The binder covered a surface of riboflavin synthase from Lentisphaerota made up of a largely hydrophobic helix face, the neighbouring strands and loops, and a C-terminal stretch of mixed nonpolar and charged residues. All structures and outcomes described here were predicted computationally, and none was measured.

Target sequence: MFTGLIQGTGRIVDRAASSGAGRLTVESEKEFVSLAYGESIAVNGACLTLERHDGRILVFHVMEESFRRTNLGKLPPGSPVNLERAMASGDRFGGHLVTGHVDACARILSRGPAGADTEFVLETPGEVAPFLVPKGCICVDGISLTVASLEADRFSVRIIPVTWTETALRFRKAGDFVNLEADLIGKYVCRQLQRMLGRGPETVSDPSSGRPLTMDDLREAGFQ

Starting binder: MSRREFRLRNMRRSHSRYTEKLRRLLRRLKRRGGGDSADARRLRRFMREFDELFKRIEAQFQQ

This is the structural model for those sequences.
């Protein structure tokens, strides 16, 4: 699991794609301590598997879908990226439910000052829209941020000065694409509830339970 | 406010929001006579696990 607190930045050195698979090479600004083969690192919020490392050079295995769905397939070499190592092993949510999984890649519509902060206005992709609420959470290029304003087709986030200086976001401009991940807590809850949908009764001697959980139940409780 | 404090506040708000949604879901299942159903038991178990997980996450932010 990732926290959305960026631990460092780096830049894309190279990317290579082959049929169904690829590689991304990133040079980190700092050398991470005790990196392990197969470790998960979020690069702009996309969870990647560390295949190899040498000093500040990090080499990741990347699925073709990850290049298509994220800005990692769009950013040219030399582009700055955010880096965060996955939390320790105690963070599993019953297997594969804790990810730095990018839900959509969104275009920056504008950026500008908002007092001491910087405000970014972003398009709202359909994959993310159900999870956006005013003052709710959204991850942008792996950075956990708060939704400042929300409209039908766009939303804004405000970037405090320390976030501005310590992340790659200061290098993004209007027209650039950023990775979006919906509220991690909300996604976790929704994924667990979807596992419950359509599951039959457990194998027990008494099948006299109520009806299975349905999508209508979720909608009436305020999901989707 | 620091980035860590800001993040923790937002996570607490999100946890509270989803906890309330889960409580509504459980009440809906109970109204249908499903309070002892397999789904109601799974939902109650999940709600406990969700709270325990959030406590572990919260502790990591406070260190």
């Amino acid at each position: 699991m990732f926290t959305g607190l960026i631990q460092g930045t780096g830049r894309i050195v190279d990317r290579a794609a082959s049929s169904g698979a690829g590689r991304l090479t990133v040079e980190s600004e700092k050398e991470f301590v005790s990196l392990a083969y197969g470790e998960s690192i979020a690069v702009n919020g996309a969870c990647l598997t560390l295949e190899r490392h040498d000093g500040r050079i990090l080499v990741f295995h990347v699925m073709e879908e990850s290049f298509r769905r994220t800005n990692l397939g769009k950013l040219p070499p030399g582009s700055p990226v955010n880096l965060e190592r996955a939390m320790a092993s105690g963070d599993r949510f019953g297997g594969h439910l804790v990810t730095g999984h990018v839900d959509a890649c969104a275009r920056i519509l504008s950026r500008g000052p908002a007092g001491a902060d910087t405000e970014f206005v972003l398009e709202t992709p359909g994959e993310v829209a159900p999870f956006l609420v005013p003052k709710g959470c959204i991850c942008v290029d792996g950075i956990s941020l708060t939704v400042a304003s929300l409209e039908a087709d766009r939303f804004s986030v405000r970037i405090i000065p320390v976030t501005w200086t310590e992340t790659a976001l200061r290098f993004r401009k209007a027209g650039d694409f950023v990775n979006l991940e919906a509220d991690l807590i909300g996604k976790y809850v929704c994924r667990q509830l979807q596992r419950m949908l359509g599951r039959g009764p457990e194998t027990v001697s008494d099948p006299s339970s109520g009806r299975p959980l349905t999508m209508d139940d979720l909608r009436e409780a305020g999901f989707q | 406010m620091s980035r860590r404090e800001f993040r923790l506040r937002n996570m607490r708000r999100s946890h509270s929001r989803y906890t309330e949604k889960l409580r509504r879901l459980l009440r809906r299942l109970k109204r249908r006579g499903g309070g002892d159903s397999a789904d109601a038991r799974r939902l109650r178990r999940f709600m406990r696990e969700f709270d325990e997980l959030f406590k572990r996450i919260e502790a990591q932010f406070q260190q």

The starting design was a 63-residue minibinder with two helices joined by a loop. Each candidate added mutations to the baseline, meaning the best design up to that point. Residues below belong to the binder unless identified as the target's.

## Candidate 1

L25I+L53I+F61Y gave a poorer predicted binder and was dropped. In helix 1, I25 exchanged target L213 for target F223. In helix 2, I53 lost target F93 and only grazed target Y188, while Y61 lay against target F93 instead of target T3. Isoleucine branches close to the backbone and may have fitted less well than leucine, but no mutation was tested alone.

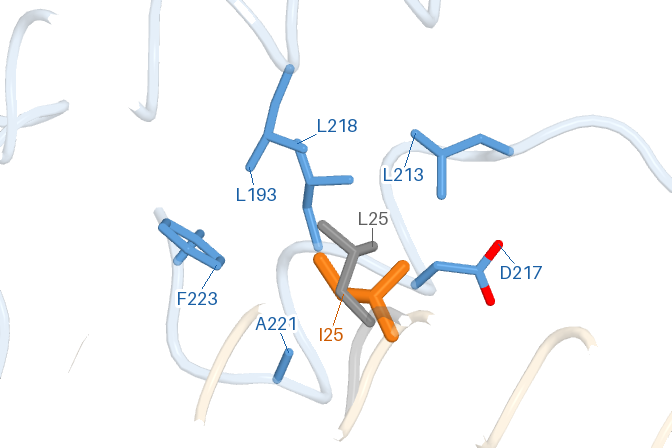
L25I among target L193, L213, D217, L218, A221 and F223, with the old side chain gray, the new one orange and target residues blue. Only one of the repeated predictions is pictured each time, with dashes for its possible hydrogen bonds; the text counts only contacts that most of the models share.

## Candidate 2

F6Q+R7T+S37Q was predicted to diminish binding, so the baseline stayed. In helix 1, R7 had hydrogen-bonded to target S144 and the backbone of target T3, whereas the shorter T7 touched only target L97. Q6 made no lasting contact, and loop residue 37 moved from target S209 to G210. The lost hydrogen bonds may have contributed, though their effect could not be separated.

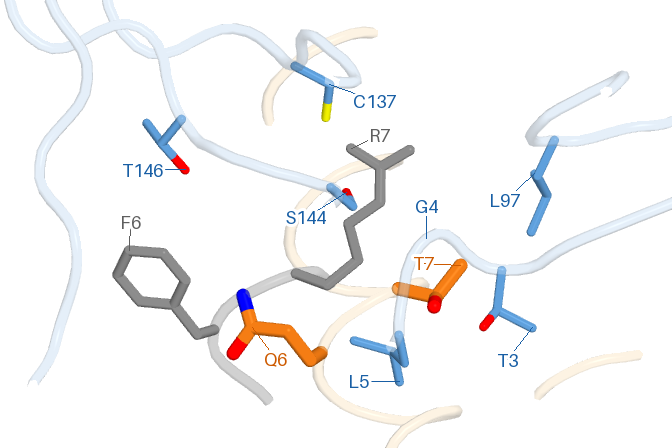
R7T and F6Q near target T3, L97, S144 and T146.

## Candidate 3

R3H+R56E left predicted binding about the same and was not kept. At the start of helix 1, H3 retained the contact with target L5 but lost arginine's salt bridge to target E166. E56, in helix 2, merely brushed target R92. That salt bridge therefore appeared dispensable.

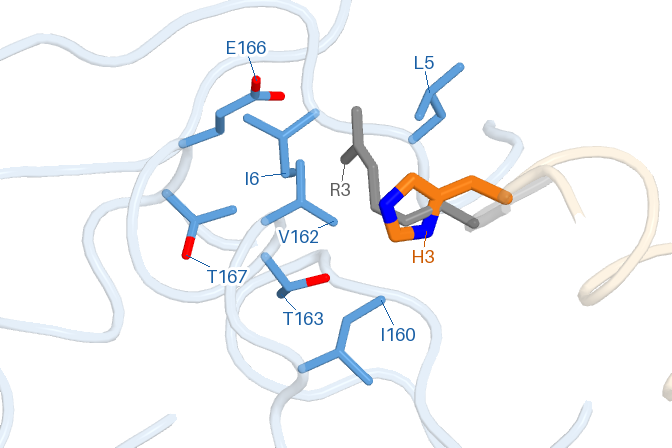
R3H near target L5, I6 and E166.

## Candidate 4

R17A+L53W was predicted to boost binding and became the baseline. Residue 17, in helix 1, skimmed the target around V133 to G136 both before and after. W53 rested on target I185, whereas leucine had met target F93 and Y188. The binder also shifted, and R3 gained a salt bridge to target E84 and a hydrogen bond to the backbone of target R85. Removing a positive charge near target K135 could have helped, as could the new placement.

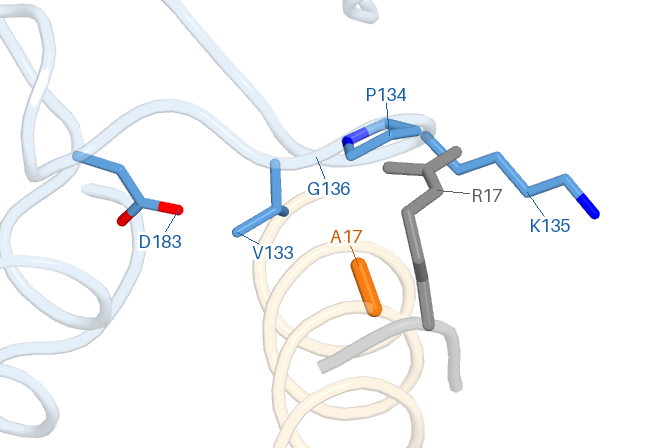
R17A beside target V133, P134, K135 and G136.

## Candidate 5

The predicted effect of R42S+F46Y was strongly negative, and the pair was discarded. In helix 2, F46 had nestled among target Y188, V189, Q192 and M196, while R42 touched target M196 close to the like charge of target R199. The mutant could not be placed reliably, leaving its contacts unknown. Burying a tyrosine hydroxyl in that mostly nonpolar patch was a plausible cost, but R42S may have shared the blame.

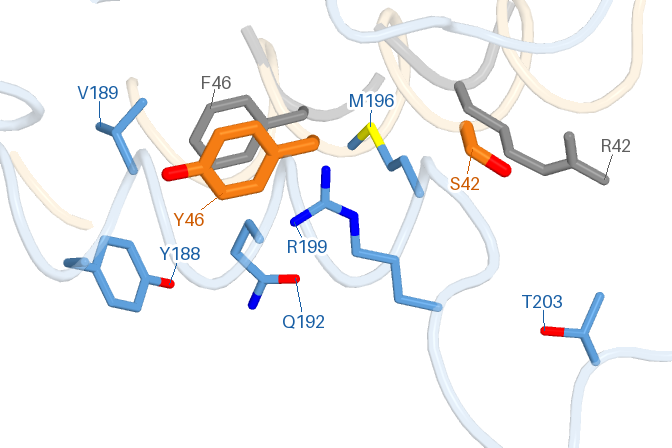
F46Y and R42S with target Y188, V189, Q192, M196 and R199.

## Candidate 6

Y18G+R24N+L25I made a far poorer predicted binder and was also discarded. In helix 1, Y18 had lain against target V133, G186, V189 and F223, R24 against target A221, and L25 against a group including target L193, L213 and L218. No trustworthy arrangement of the new complex emerged. Glycine removes the whole ring and tends to destabilize helices, making Y18G the likeliest, though unproven, cause.

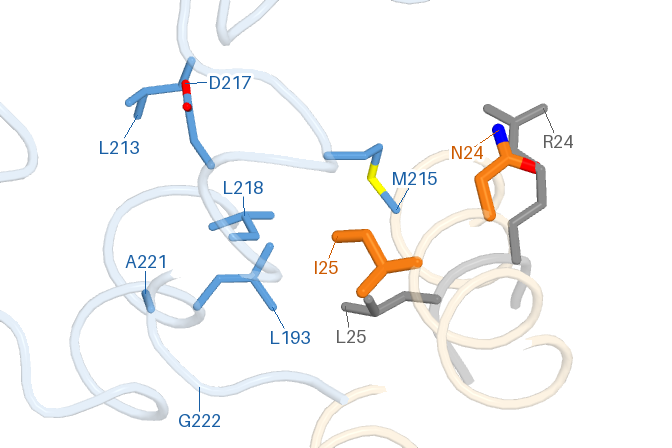
L25I and R24N with target L193, L213, L218 and A221.

## Candidate 7

Y18W alone produced a better predicted binder and was carried forward. Tryptophan gave up tyrosine's hydrogen bond to the backbone of target F131 but kept its other partners, and added packing against target F131 and C190. L25 also reached target F223. The larger ring probably filled this hydrophobic site more completely, outweighing the lost bond.

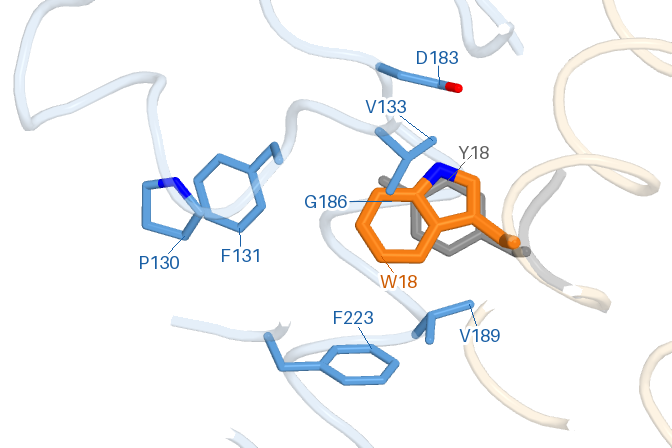
Y18W among target F131, V133, G186, V189 and F223.

## Candidate 8

For W53D+F61I the predicted effect was positive, and both mutations joined the baseline. In helix 2, D53 gave up the contact with target I185 and scarcely reached target Y188, while I61 lost target F93. Meanwhile, W18 picked up target I185 and L22 gained target F223. The local losses did not explain the improvement, although removing one tryptophan may have let the other settle in.

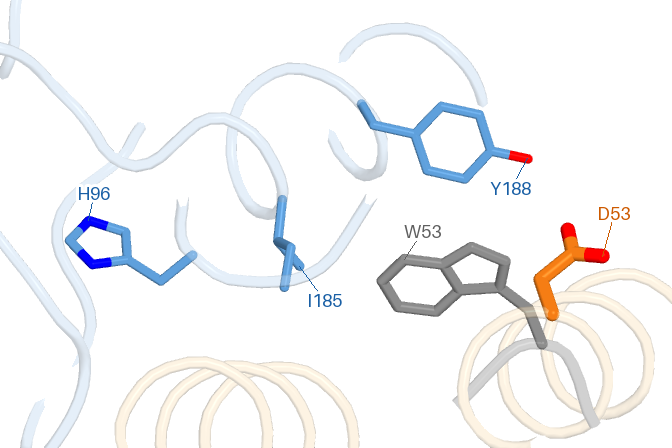
W53D near target H96, I185 and Y188.

## Candidate 9

F6D+L25F was predicted to diminish binding and was set aside. F6 had covered target T3, G4, L5 and S144, of which the small, charged aspartate kept only target L5. F25 lost target L193 and D217, and elsewhere F46 lost target M196. Either the missing ring at position 6 or the extra bulk at position 25 could have been responsible.

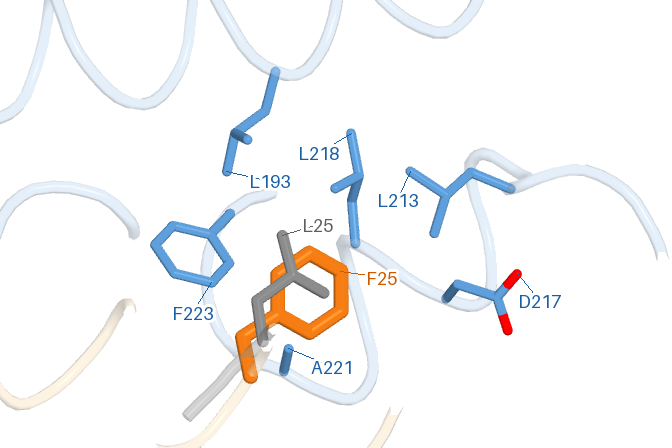
L25F among target L193, L213, D217, L218, A221 and F223.

## Candidate 10

With F50R, the design was a poorer predicted binder, and the baseline held. In helix 2, F50 had sat on target I185 and V189, but arginine kept only the latter. New contacts elsewhere, including a hydrogen bond from S37 to the backbone of target R211, did not compensate. This single mutation suggested that the nonpolar helix face suited an aromatic ring better than a flexible, charged chain.

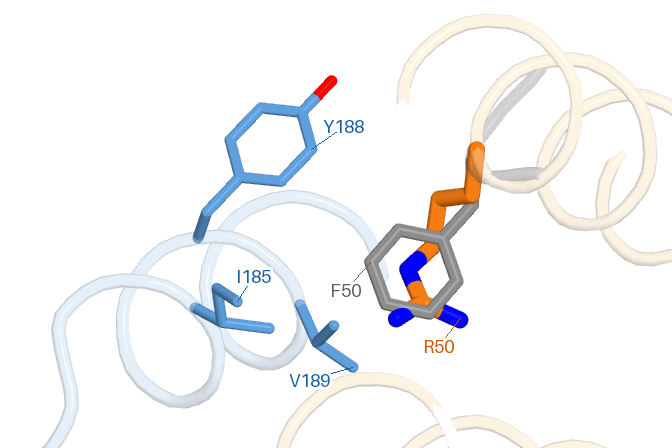
F50R against target I185, Y188 and V189.

## Candidate 11

The predicted effect of K21F+R32K was roughly neutral, so neither was retained. In helix 1, F21 added target L193 and A221 but could not make lysine's hydrogen bond to the backbone of target G222. K32 preserved the salt bridge to target D217. W18 and L22 both lost target F223, so the new ring may have redistributed packing more than it added any.

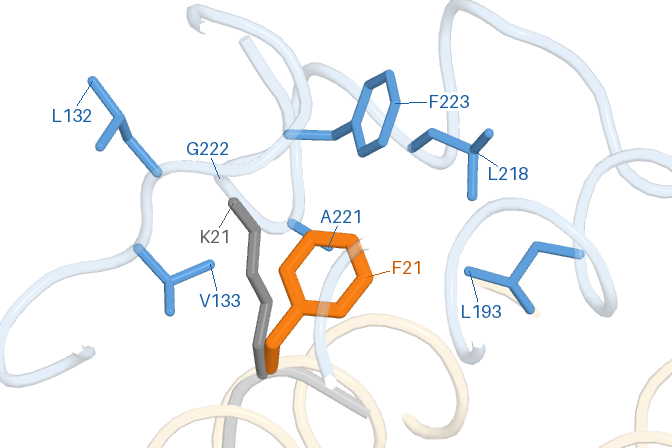
K21F near target V133, L193, A221, G222 and F223.

## Candidate 12

R7M+K21F made little difference to predicted binding and was not adopted. M7 traded arginine's hydrogen bond to the backbone of target R92 for contact with target M87, while staying on target L97. F21 behaved as before, with W18 and L22 again losing target F223. Since both K21F candidates were neutral, methionine seemed at least tolerated at position 7.

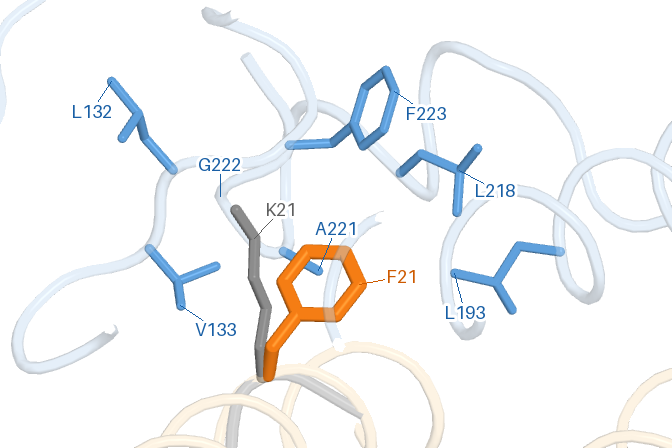
K21F with target L132, V133, L193, A221 and F223.

## Candidate 13

K21I+R28E yielded a comparable predicted binder, leaving the baseline in place. I21 gained target A221 but lost target F223 and the hydrogen bond to target G222. Further along helix 1, E28 replaced a salt bridge to target E220 with a negative charge near target D217 and E220. These changes looked unfavorable, and the contacts did not explain why they cost so little.

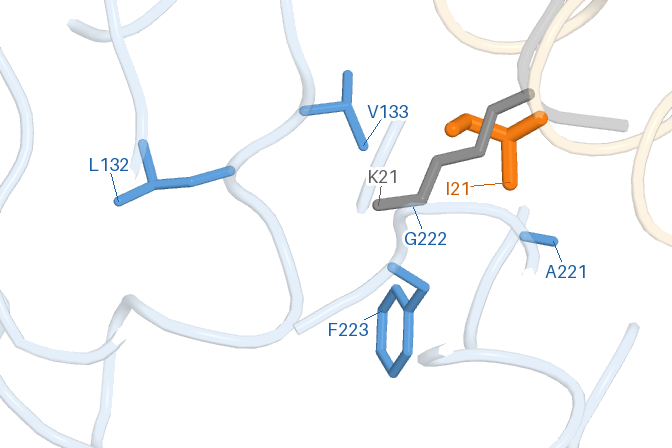
K21I beside target V133, A221, G222 and F223.

## Candidate 14

Predicted binding was essentially unchanged by L43V, which was not kept. In helix 2, leucine had only grazed target L193 and M196, and valine still grazed the latter. The position probably lay too far toward the rim for a slightly shorter side chain to matter.

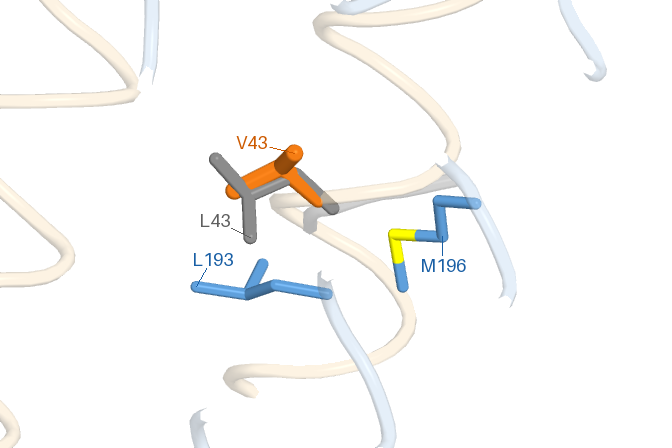
L43V near target L193 and M196.

## Candidate 15

R7M+G34L+D39A was predicted to boost binding, and all three mutations were kept. M7 lost the hydrogen bond to target R92 but lay against target T3, M87 and L97. In the loop, L34 reached target S208 and R211, where glycine had made no stable contact. Early in helix 2, A39 stayed on target P212 and L213, exchanging aspartate's hydrogen bond to target L213 for a backbone-to-backbone one with target R211. Because R7M had been part of a neutral candidate, the mutations around the loop were plausible contributors, but none was isolated.

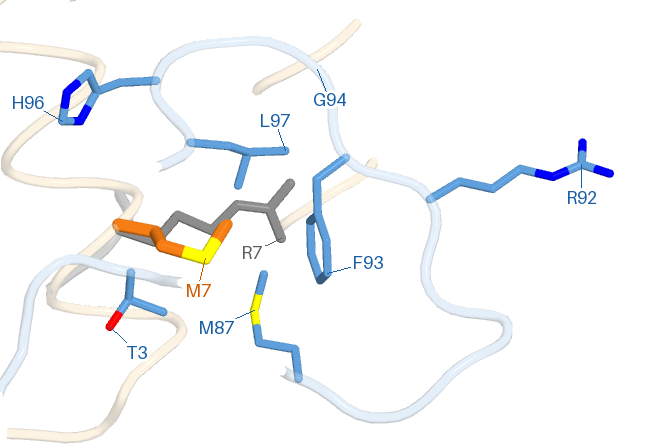
R7M among target T3, M87, R92 and L97.

## The resulting design

Candidate 15 was the best design overall and a far better predicted binder than the start, from which it differed by R7M+R17A+Y18W+G34L+D39A+L53D+F61I.

Final binder: MSRREFMLRNMRRSHSAWTEKLRRLLRRLKRRGLGDSAAARRLRRFMREFDEDFKRIEAQIQQ

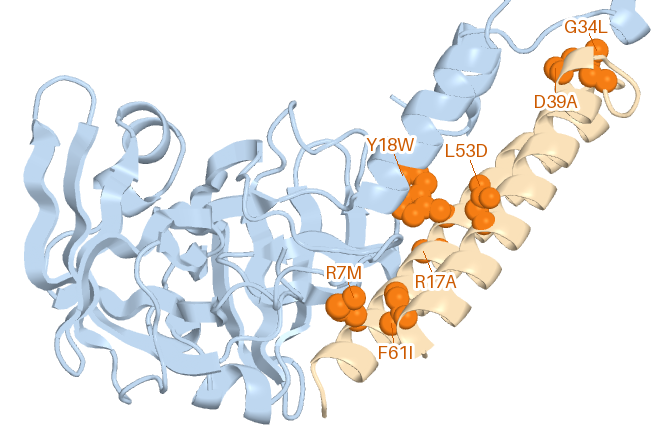
The final complex, with the target pale blue, the binder pale orange and side chains that differ from the start as orange spheres.

## What the predictions favored

The predictions favored large hydrophobic side chains along the target helix from I185 to M196. W18 had the clearest support, and phenylalanine was preferred to arginine at position 50, each shown by a single mutation. L22 and F46 completed this core, while L25 met the target's C-terminal stretch.

At one end of the interface, nonpolar F6 and M7 covered the target's N-terminal residues and nearby loops. At the other, L34 and backbone hydrogen bonds from A38 and A39 held the target segment from S208 to L213. Polar anchors included S14 with target D183, R3 with target E84, and a positive residue at 32 with target D217. Positions 21, 28 and 43 tolerated the substitutions tried, and position 53 did not need to be hydrophobic.

The predictions argued directly against arginine at position 50. They also disfavored candidates carrying glycine at 18, tyrosine at 46, polar residues at 6, or isoleucine or phenylalanine at 25, although each of those came with other mutations.